Client: How does an antibody grip a site where acidic and basic side chains lie intermixed with small hydrophobic patches? My target is an ArnR1-like winged helix-turn-helix domain-containing protein from a Candidatus Bathyarchaeota archaeon.

Target sequence: MSIEEPIMDAISRILSKLADGLDEDTVSSDNDSSKFIPILLRLGLLEIRRVGGRNVYVTSVRGKVLLEEYGSFKKSFSNIG

Starting antibody Fv: VH: QVQLQQSDAELVKPGASVKISCKASGYTFTLFPLHWVKQKPEQGLEWIGYIDPYDGSTKYNEKFKGKATLTADKSSSTAYMQLNSLTSEDSAVYFCKMPLGLYWGQGTTLTVSS VL: DIVMTQSQKFMSTSLGNRVSVTCKASQNIDSDLAWFQQKPGQSPKTLIYSASYRQSGVPDRFTGSGSGTDFTLTINNVQSEDLAEYFCQQHFFQPTTFGGGTKLEIK

Structure prediction before any mutation:
């Protein structure tokens, strides 16, 4: 198992959790958030929005496309018997 | 192939509780949160909440706090939704699903009847 | 909560026609809108996410458009298998919310 797969799994989990947007308090309670959110914002895979005076983190369109492609990749490997 | 297999239809009396299961296969269970959605007959859909099987964290629609409890069992790759204090308003089809609608369970019909 | 409104509950069309299903949000949701198809007796299926991005495997006769508060799903060259109910969903902020649905009949 390569070192890259655990990192990609963590990123995929964060992107999938934020697909529908989450407020800042909910995001800050996630163990992987402080590690990956800054880089995901810089890469344009996450966005910050203001909703009713609250900061909301949400997976961008680019992030959603990546999540769909990674899901297809993992599906293909899971089907190998 | 990814599959979300839900438990069979339930017919229950008012005041009872029910636990609906969603067994995941064909992917790494902890990689994606599982969402739960309510659909009343001939009505739209309502989001109930999600569970992240990685750490057991949940988020609920305020409308369903106290009504629904979401849990997951990593060892069996199964998510559960318990519905308490059932009334006729809880009669619906309930779906589990992956984010972005990648896969949906087949639905579990709950009928609450006296 | 963000209210999603589909003002047309029923629509009828003929094979080969173009039909448009509309959806309005109670506030700006940028382009964070998905469209689902649900055939009788089946689970919903995602057609479009982020207003205009087709999910893998969805025929290109399904197109989505709009941003802000007004969104449209257009089905070109309607086929018999398009007999279904169509729902919009905002994925801008939780709780994610759904429109009431539009049932499409094929004459």
């Amino acid at each position: 198992m390569s070192i890259e797969e655990p990192i990609m799994d963590a990123i995929s989990r964060i992107l999938s959790k934020l697909a529908d947007g989450l407020d800042e308090d909910t995001v800050s309670s996630d163990n992987d958030s402080s590690k990956f959110i800054p880089i995901l914002l810089r890469l344009g895979l996450l966005e910050i929005r203001r909703v009713g005076g609250r900061n909301v983190y949400v997976t961008s369109v680019r992030g959603k496309v990546l999540l769909e492609e990674y899901g297809s990749f993992k599906k293909s490997f899971s089907n190998i018997g | 192939q990814v599959q979300l297999q839900q438990s069979d239809a339930e017919l229950v009396k008012p005041g009872a509780s029910v636990k609906i299961s969603c067994k995941a296969s064909g992917y790494t269970f902890t990689l994606f949160p599982l969402h739960w959605v309510k659909q009343k007959p001939e009505q739209g859909l309502e989001w109930i909440g999600y569970i992240d099987p990685y750490d057991g964290s949940t988020k609920y629609n305020e409308k369903f706090k106290g009504k629904a409890t979401l849990t997951a069992d990593k060892s069996s790759s199964t998510a559960y939704m318990q519905l308490n204090s059932l009334t006729s308003e809880d009669s619906a089809v309930y779906f589990c699903k992956m984010p972005l609608g990648l896969y949906w369970g087949q639905g579990t019909t709950l009928t609450v009847s006296s | 909560d963000i209210v999603m409104t589909q003002s047309q509950k029923f629509m009828s069309t003929s094979l080969g026609n173009r039909v448009s299903v509309t959806c309005k949000a109670s506030q700006n949701i940028d382009s964070d809108l998905a469209w689902f198809q649900q055939k009788p007796g089946q689970s919903p299926k995602t057609l479009i996410y982020s207003a205009s991005y087709r999910q893998s495997g969805v025929p290109d006769r399904f197109t989505g458009s709009g941003s802000g508060t007004d969104f449209t799903l257009t089905i070109n060259n309607v086929q018999s298998e398009d007999l279904a109910e169509y729902f919009c969903q905002q994925h801008f902020f939780q709780p994610t919310t759904f429109g009431g649905g539009t049932k499409l009949e094929i004459k």

Consultant: It has to match charge and shape locally. Every structure and outcome here comes from computation, not measurement. Binder residues are marked heavy or light, and the rest are the target's. Numbering is sequential along each chain.

Client: What about heavy Y54→R with heavy L100→R? The tyrosine, in CDR-H2, rests against R13, and the leucine, in CDR-H3, against K64.

Consultant: Predicted affinity decreases relative to the start. No reliable binding geometry emerges, but placing arginines beside positive residues plausibly causes repulsion.

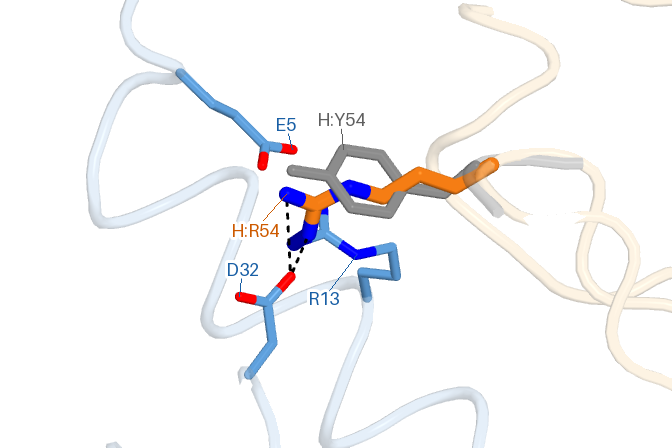
Heavy Y54→R is shown with target E5, R13 and D32, with the old side chain gray, the new one orange and target residues blue. Each close-up shows one of several predicted models, with close polar atoms joined by dashes; the text counts only contacts that most of the models share.

Client: And heavy F32→Q with heavy P99→K? The CDR-H1 phenylalanine contacts S16 and L67, while the CDR-H3 proline meets S16.

Consultant: The prediction is about level, so neither is kept. The lysine reaches A19 and forms a salt bridge with D20, but the glutamine only grazes S16. Lost packing may cancel the new charge pair.

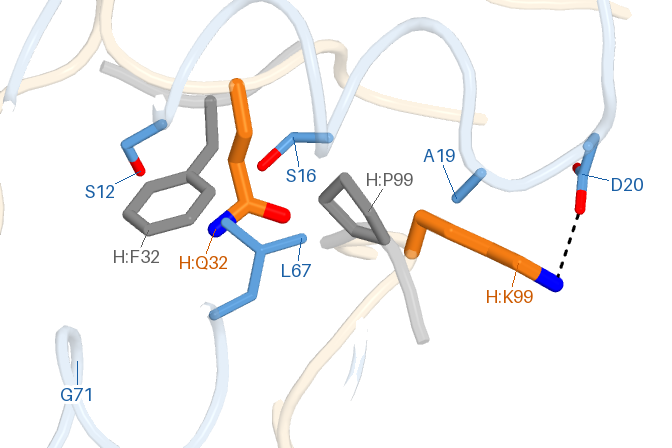
Heavy P99→K and heavy F32→Q appear with target S16, A19, D20 and L67.

Client: Suppose we pair heavy P33→K in CDR-H1 with heavy Y103→L in CDR-H3. The proline touches S16, and the tyrosine lies against K75 and hydrogen-bonds to it.

Consultant: That variant comes out behind the start. Its placement is uncertain, so contacts cannot show which swap is responsible.

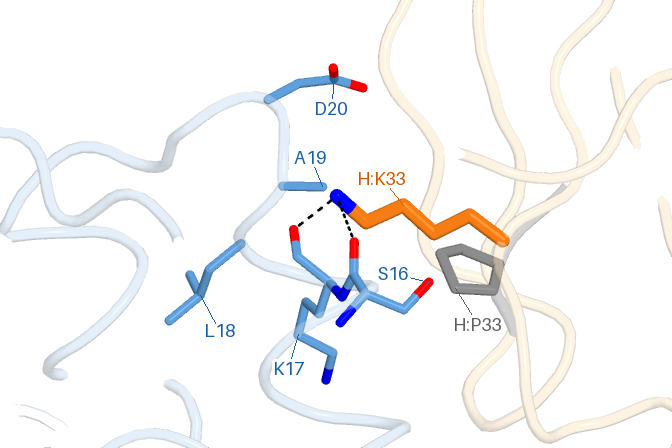
Heavy P33→K is drawn with target S16, K17 and D20.

Client: How do heavy T28→A and light Q27→H fare? These residues, in each chain's first CDR, just brush K74 and V51, respectively.

Consultant: Predicted affinity decreases. There is no dependable model of the complex, and such marginal original contacts don't explain the loss.

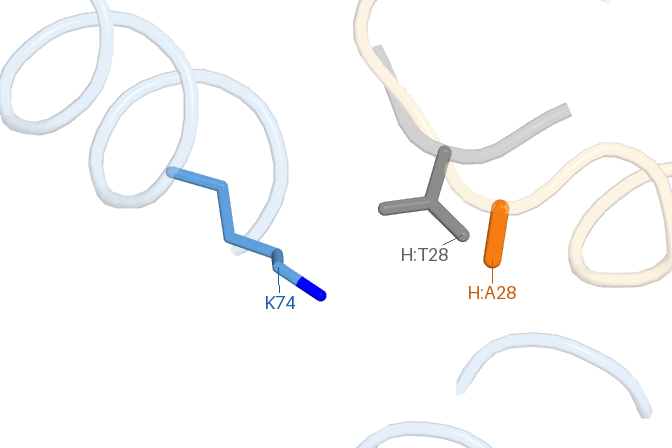
Heavy T28→A appears beside target K74.

Client: Take light S50→D with light F93→V. The CDR-L2 serine skims V61 and K64, and the CDR-L3 phenylalanine covers V51, R54 and V56 on the target's strands.

Consultant: This pair falls behind in the prediction, with its binding mode unresolved. Valine may be too short for that patch, or aspartate may be costly to bury near V61.

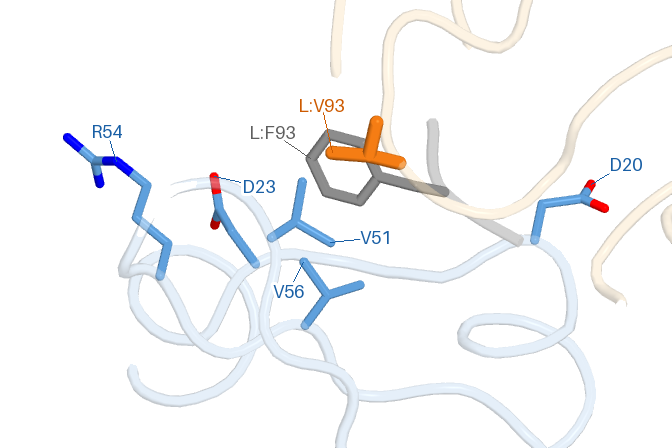
Light F93→V is shown with target V51, R54 and V56.

Client: What if heavy P33→K, beside S16, accompanies light S56→N? That CDR-L2 serine makes a backbone hydrogen bond to E68.

Consultant: Predicted affinity decreases, and the start remains the best design so far. The geometry is unclear, though two losses sharing this lysine cast suspicion on it.

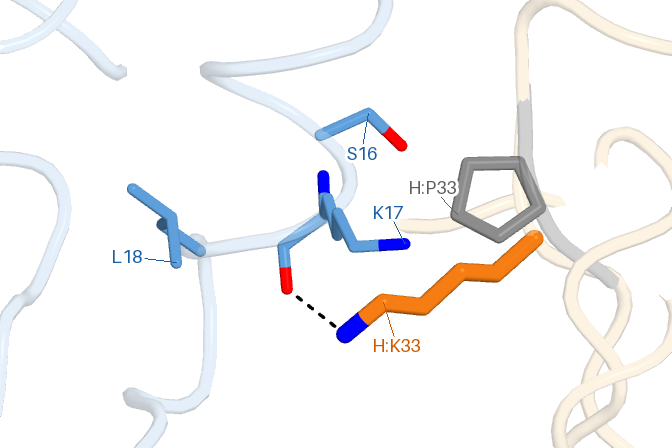
Heavy P33→K appears with target S16, K17 and L18.

Client: Consider heavy Y50→R with light S56→H. The CDR-H2 tyrosine leans on K17 and L22, and the serine has that bond to E68.

Consultant: The prediction hardly moves, and neither is adopted. Arginine pairs with D23 but sits near positive K17, while heavy D52 loses its salt bridge to R13, so the effects may offset. Histidine retains the backbone bond, which needs no particular side chain.

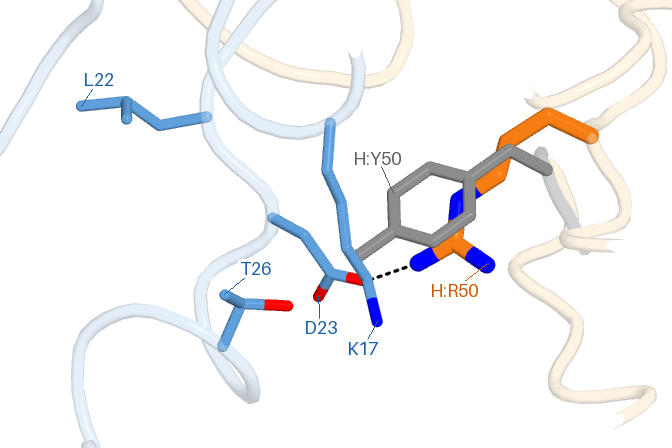
Heavy Y50→R is drawn with target K17, L22, D23 and T26.

Client: And heavy P99→L with light F92→Y? The proline meets S16, and this CDR-L3 phenylalanine lies across R49 and V51.

Consultant: Predicted affinity is essentially unchanged, so the start stays. Leucine reaches L67 and G71, but heavy F32 loses L67. Tyrosine keeps R49 and adds a backbone hydrogen bond there, while giving up V51. It looks like an even trade.

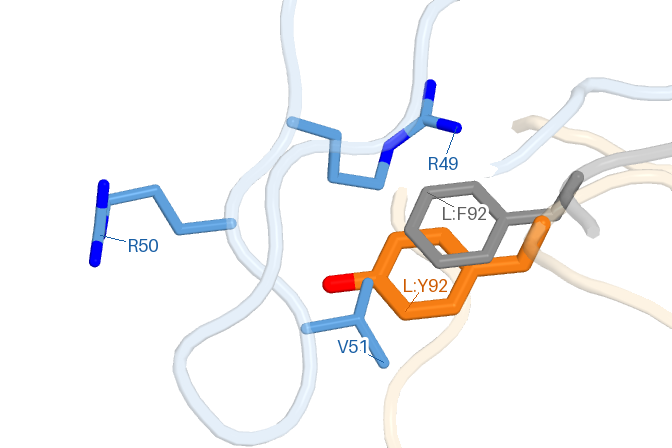
Light F92→Y appears with target R49, R50 and V51.

Client: What happens with heavy L31→N and light F93→I? The CDR-H1 leucine touches D9 and K74, and the phenylalanine covers V51, R54 and V56.

Consultant: Predicted affinity increases, making this the best design so far. Asparagine hydrogen-bonds to D9 and makes a backbone bond to S16, while isoleucine holds both valines. An amide probably suits D9 better than leucine does, although neither swap is tested alone.

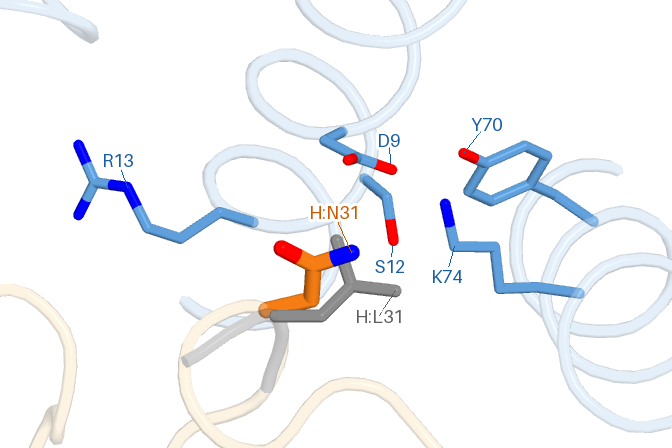
Heavy L31→N is shown with target D9, S12, R13 and K74.

Client: On that background, what does heavy Y103→I do? The tyrosine offers K75 its ring and a hydrogen bond.

Consultant: It roughly ties in the prediction and isn't kept. Isoleucine makes no lasting target contact, suggesting that the tyrosine's hold on K75 adds little overall.

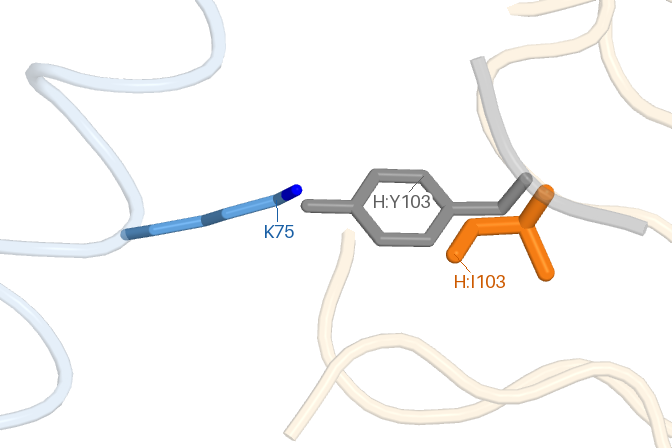
Heavy Y103→I appears beside target K75.

Client: How about heavy P33→Y with light I93→N? The proline now touches S16 and K17, and the isoleucine V51 and V56.

Consultant: Predicted affinity decreases sharply. With no trustworthy structure, I can only infer that tyrosine crowds the helix, that asparagine suits the valines poorly, or both.

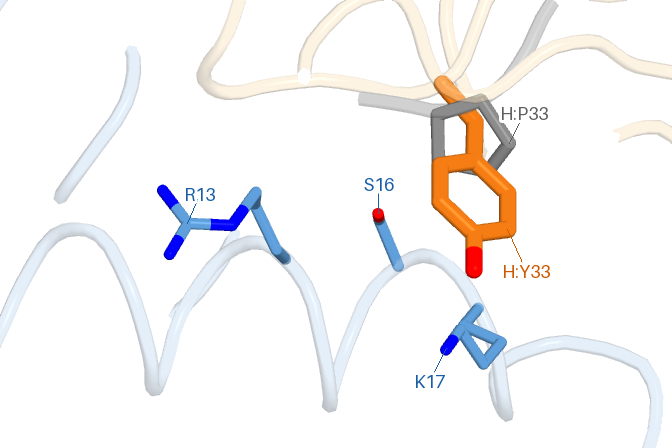
Heavy P33→Y is drawn with target R13, S16 and K17.

Client: And heavy P33→K, at that same S16 and K17 contact, with light D32→E? The CDR-L1 aspartate forms a salt bridge with R49.

Consultant: This comes out far behind in the prediction and cannot be placed reliably. Every variant carrying this lysine loses, perhaps through bulk and repulsion from K17, but the longer glutamate could contribute here.

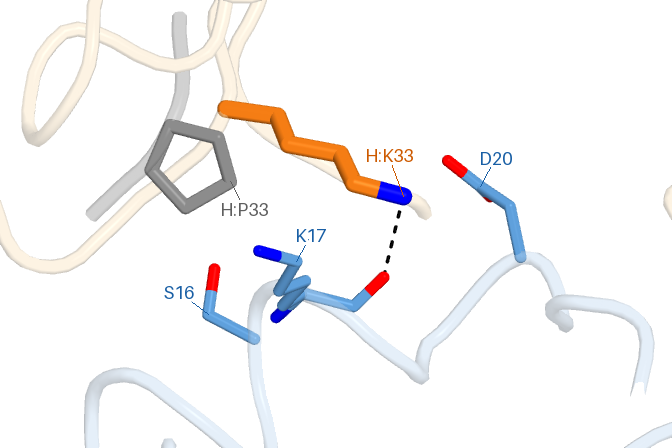
Heavy P33→K is shown with target S16, K17 and D20.

Client: What about heavy H35→L alone? This CDR-H1 histidine makes only glancing contact with D20.

Consultant: Predicted affinity decreases. Leucine has similarly little contact with D20, but heavy N31 loses its backbone bond to S16, and light Y53 loses touch with V65. The histidine may help position its neighbours.

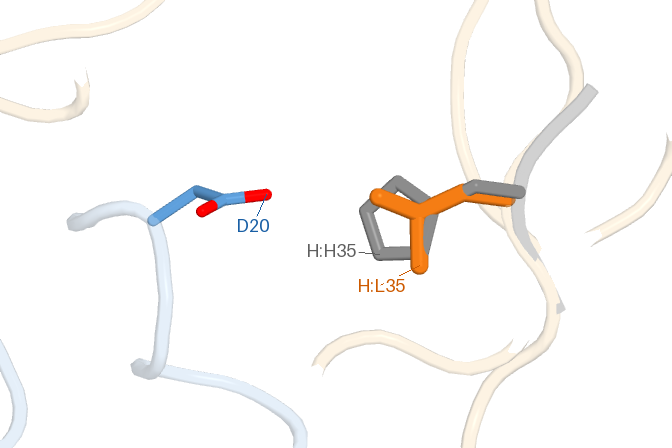
Heavy H35→L appears near target D20.

Client: Take light Q55→L with light F92→E. The CDR-L2 glutamine scarcely reaches E68, and the phenylalanine rests on R49 and V51.

Consultant: The pair comes out ahead in the prediction, and both carry forward. Leucine settles against E68, while glutamate forms a salt bridge with R49 and still touches V51. Light H91 and light Q94 gain main-chain hydrogen bonds with G21, although some heavy-chain polar contacts disappear. Charge matching at R49 plausibly helps, but the swaps' effects can't be separated.

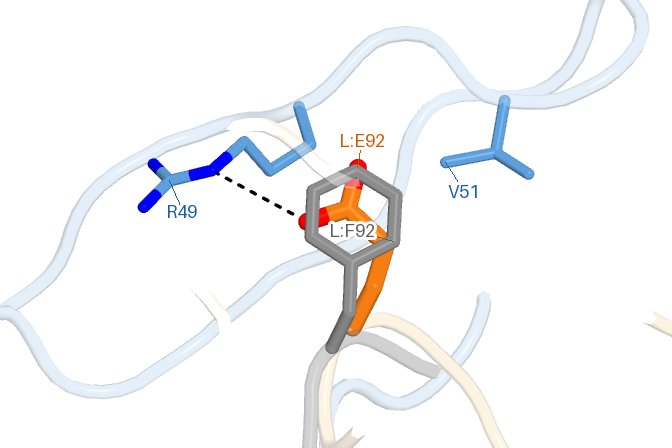
Light F92→E is drawn with target R49 and V51.

Client: What does heavy P33→T do by itself, where proline meets S16 and K17?

Consultant: Predicted affinity increases, giving a new best design so far. Threonine keeps the K17 contact and makes a backbone hydrogen bond to S16, while heavy N31 shifts its backbone bonding from S16 to S12 and R13. Unlike proline, threonine has a backbone NH to donate. So do lysine and tyrosine, so its compact size probably matters too.

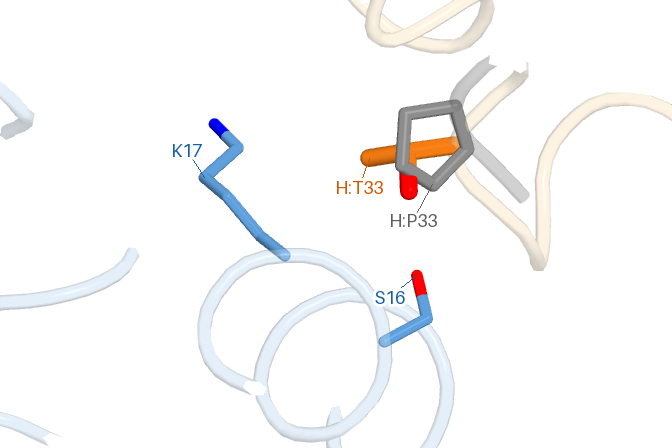
Heavy P33→T is shown with target S16 and K17.

Client: And heavy L34→M with heavy Y103→S? The CDR-H1 leucine has no persistent target contact, and the tyrosine still leans on K75.

Consultant: This variant moves ahead in the prediction, and both swaps stay. Neither new residue holds the target steadily. Heavy F32 regains S16 and light H91 loses K64, which hints at loop adjustment, but the contacts don't explain the gain.

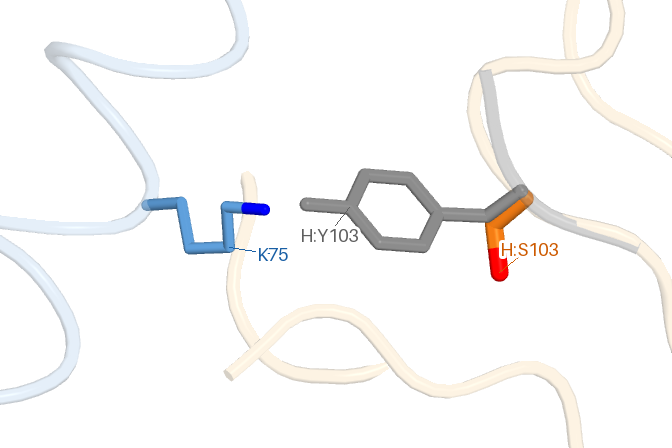
Heavy Y103→S appears with target K75.

Client: Which design is best overall?

Consultant: That one, which comes out far ahead of the start in the prediction and has a confidently modelled interface. Its heavy chain carries L31→N, P33→T, L34→M and Y103→S, and its light chain Q55→L, F92→E and F93→I.

Final sequence: VH: QVQLQQSDAELVKPGASVKISCKASGYTFTNFTMHWVKQKPEQGLEWIGYIDPYDGSTKYNEKFKGKATLTADKSSSTAYMQLNSLTSEDSAVYFCKMPLGLSWGQGTTLTVSS VL: DIVMTQSQKFMSTSLGNRVSVTCKASQNIDSDLAWFQQKPGQSPKTLIYSASYRLSGVPDRFTGSGSGTDFTLTINNVQSEDLAEYFCQQHEIQPTTFGGGTKLEIK

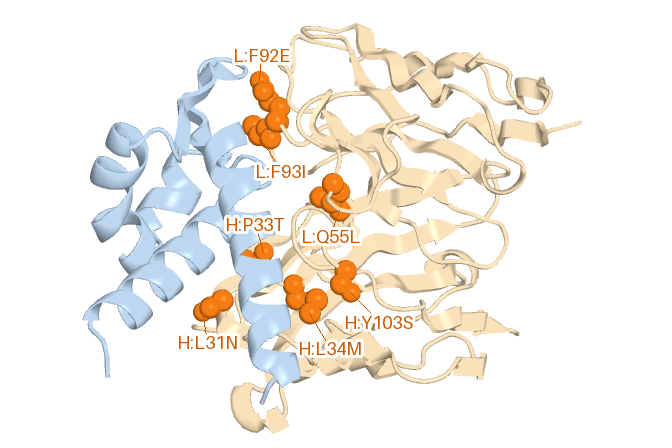
The whole final complex shows the target in pale blue and the binder in pale orange, with side chains that differ from the start as orange spheres.

Client: So what does this target want from a binder?

Consultant: Along the helix from D9 to K17, the predictions favor compact hydrogen-bonding residues, heavy N31 and heavy T33, flanking aromatic heavy F32. Of the retained swaps, only the threonine is supported in isolation. On the strands, they favor acidic light D30, D32 and E92 around target R49, and hydrophobic light I93 against the valines.

Between those patches, light H91 and light Q94 bond to the main chain of G21, heavy D52 pairs with K17, and heavy K59 with D23. Light Y49, light L55 and heavy L100 supply aromatic and aliphatic surface for the helix bearing K64 and E68, while heavy position 103 needs no ring.

The predictions argue against leucine at heavy 35. Less firmly, because those swaps come in pairs, they disfavor long or bulky residues at heavy 33, arginines facing R13 and K64, and small or polar residues at light 93.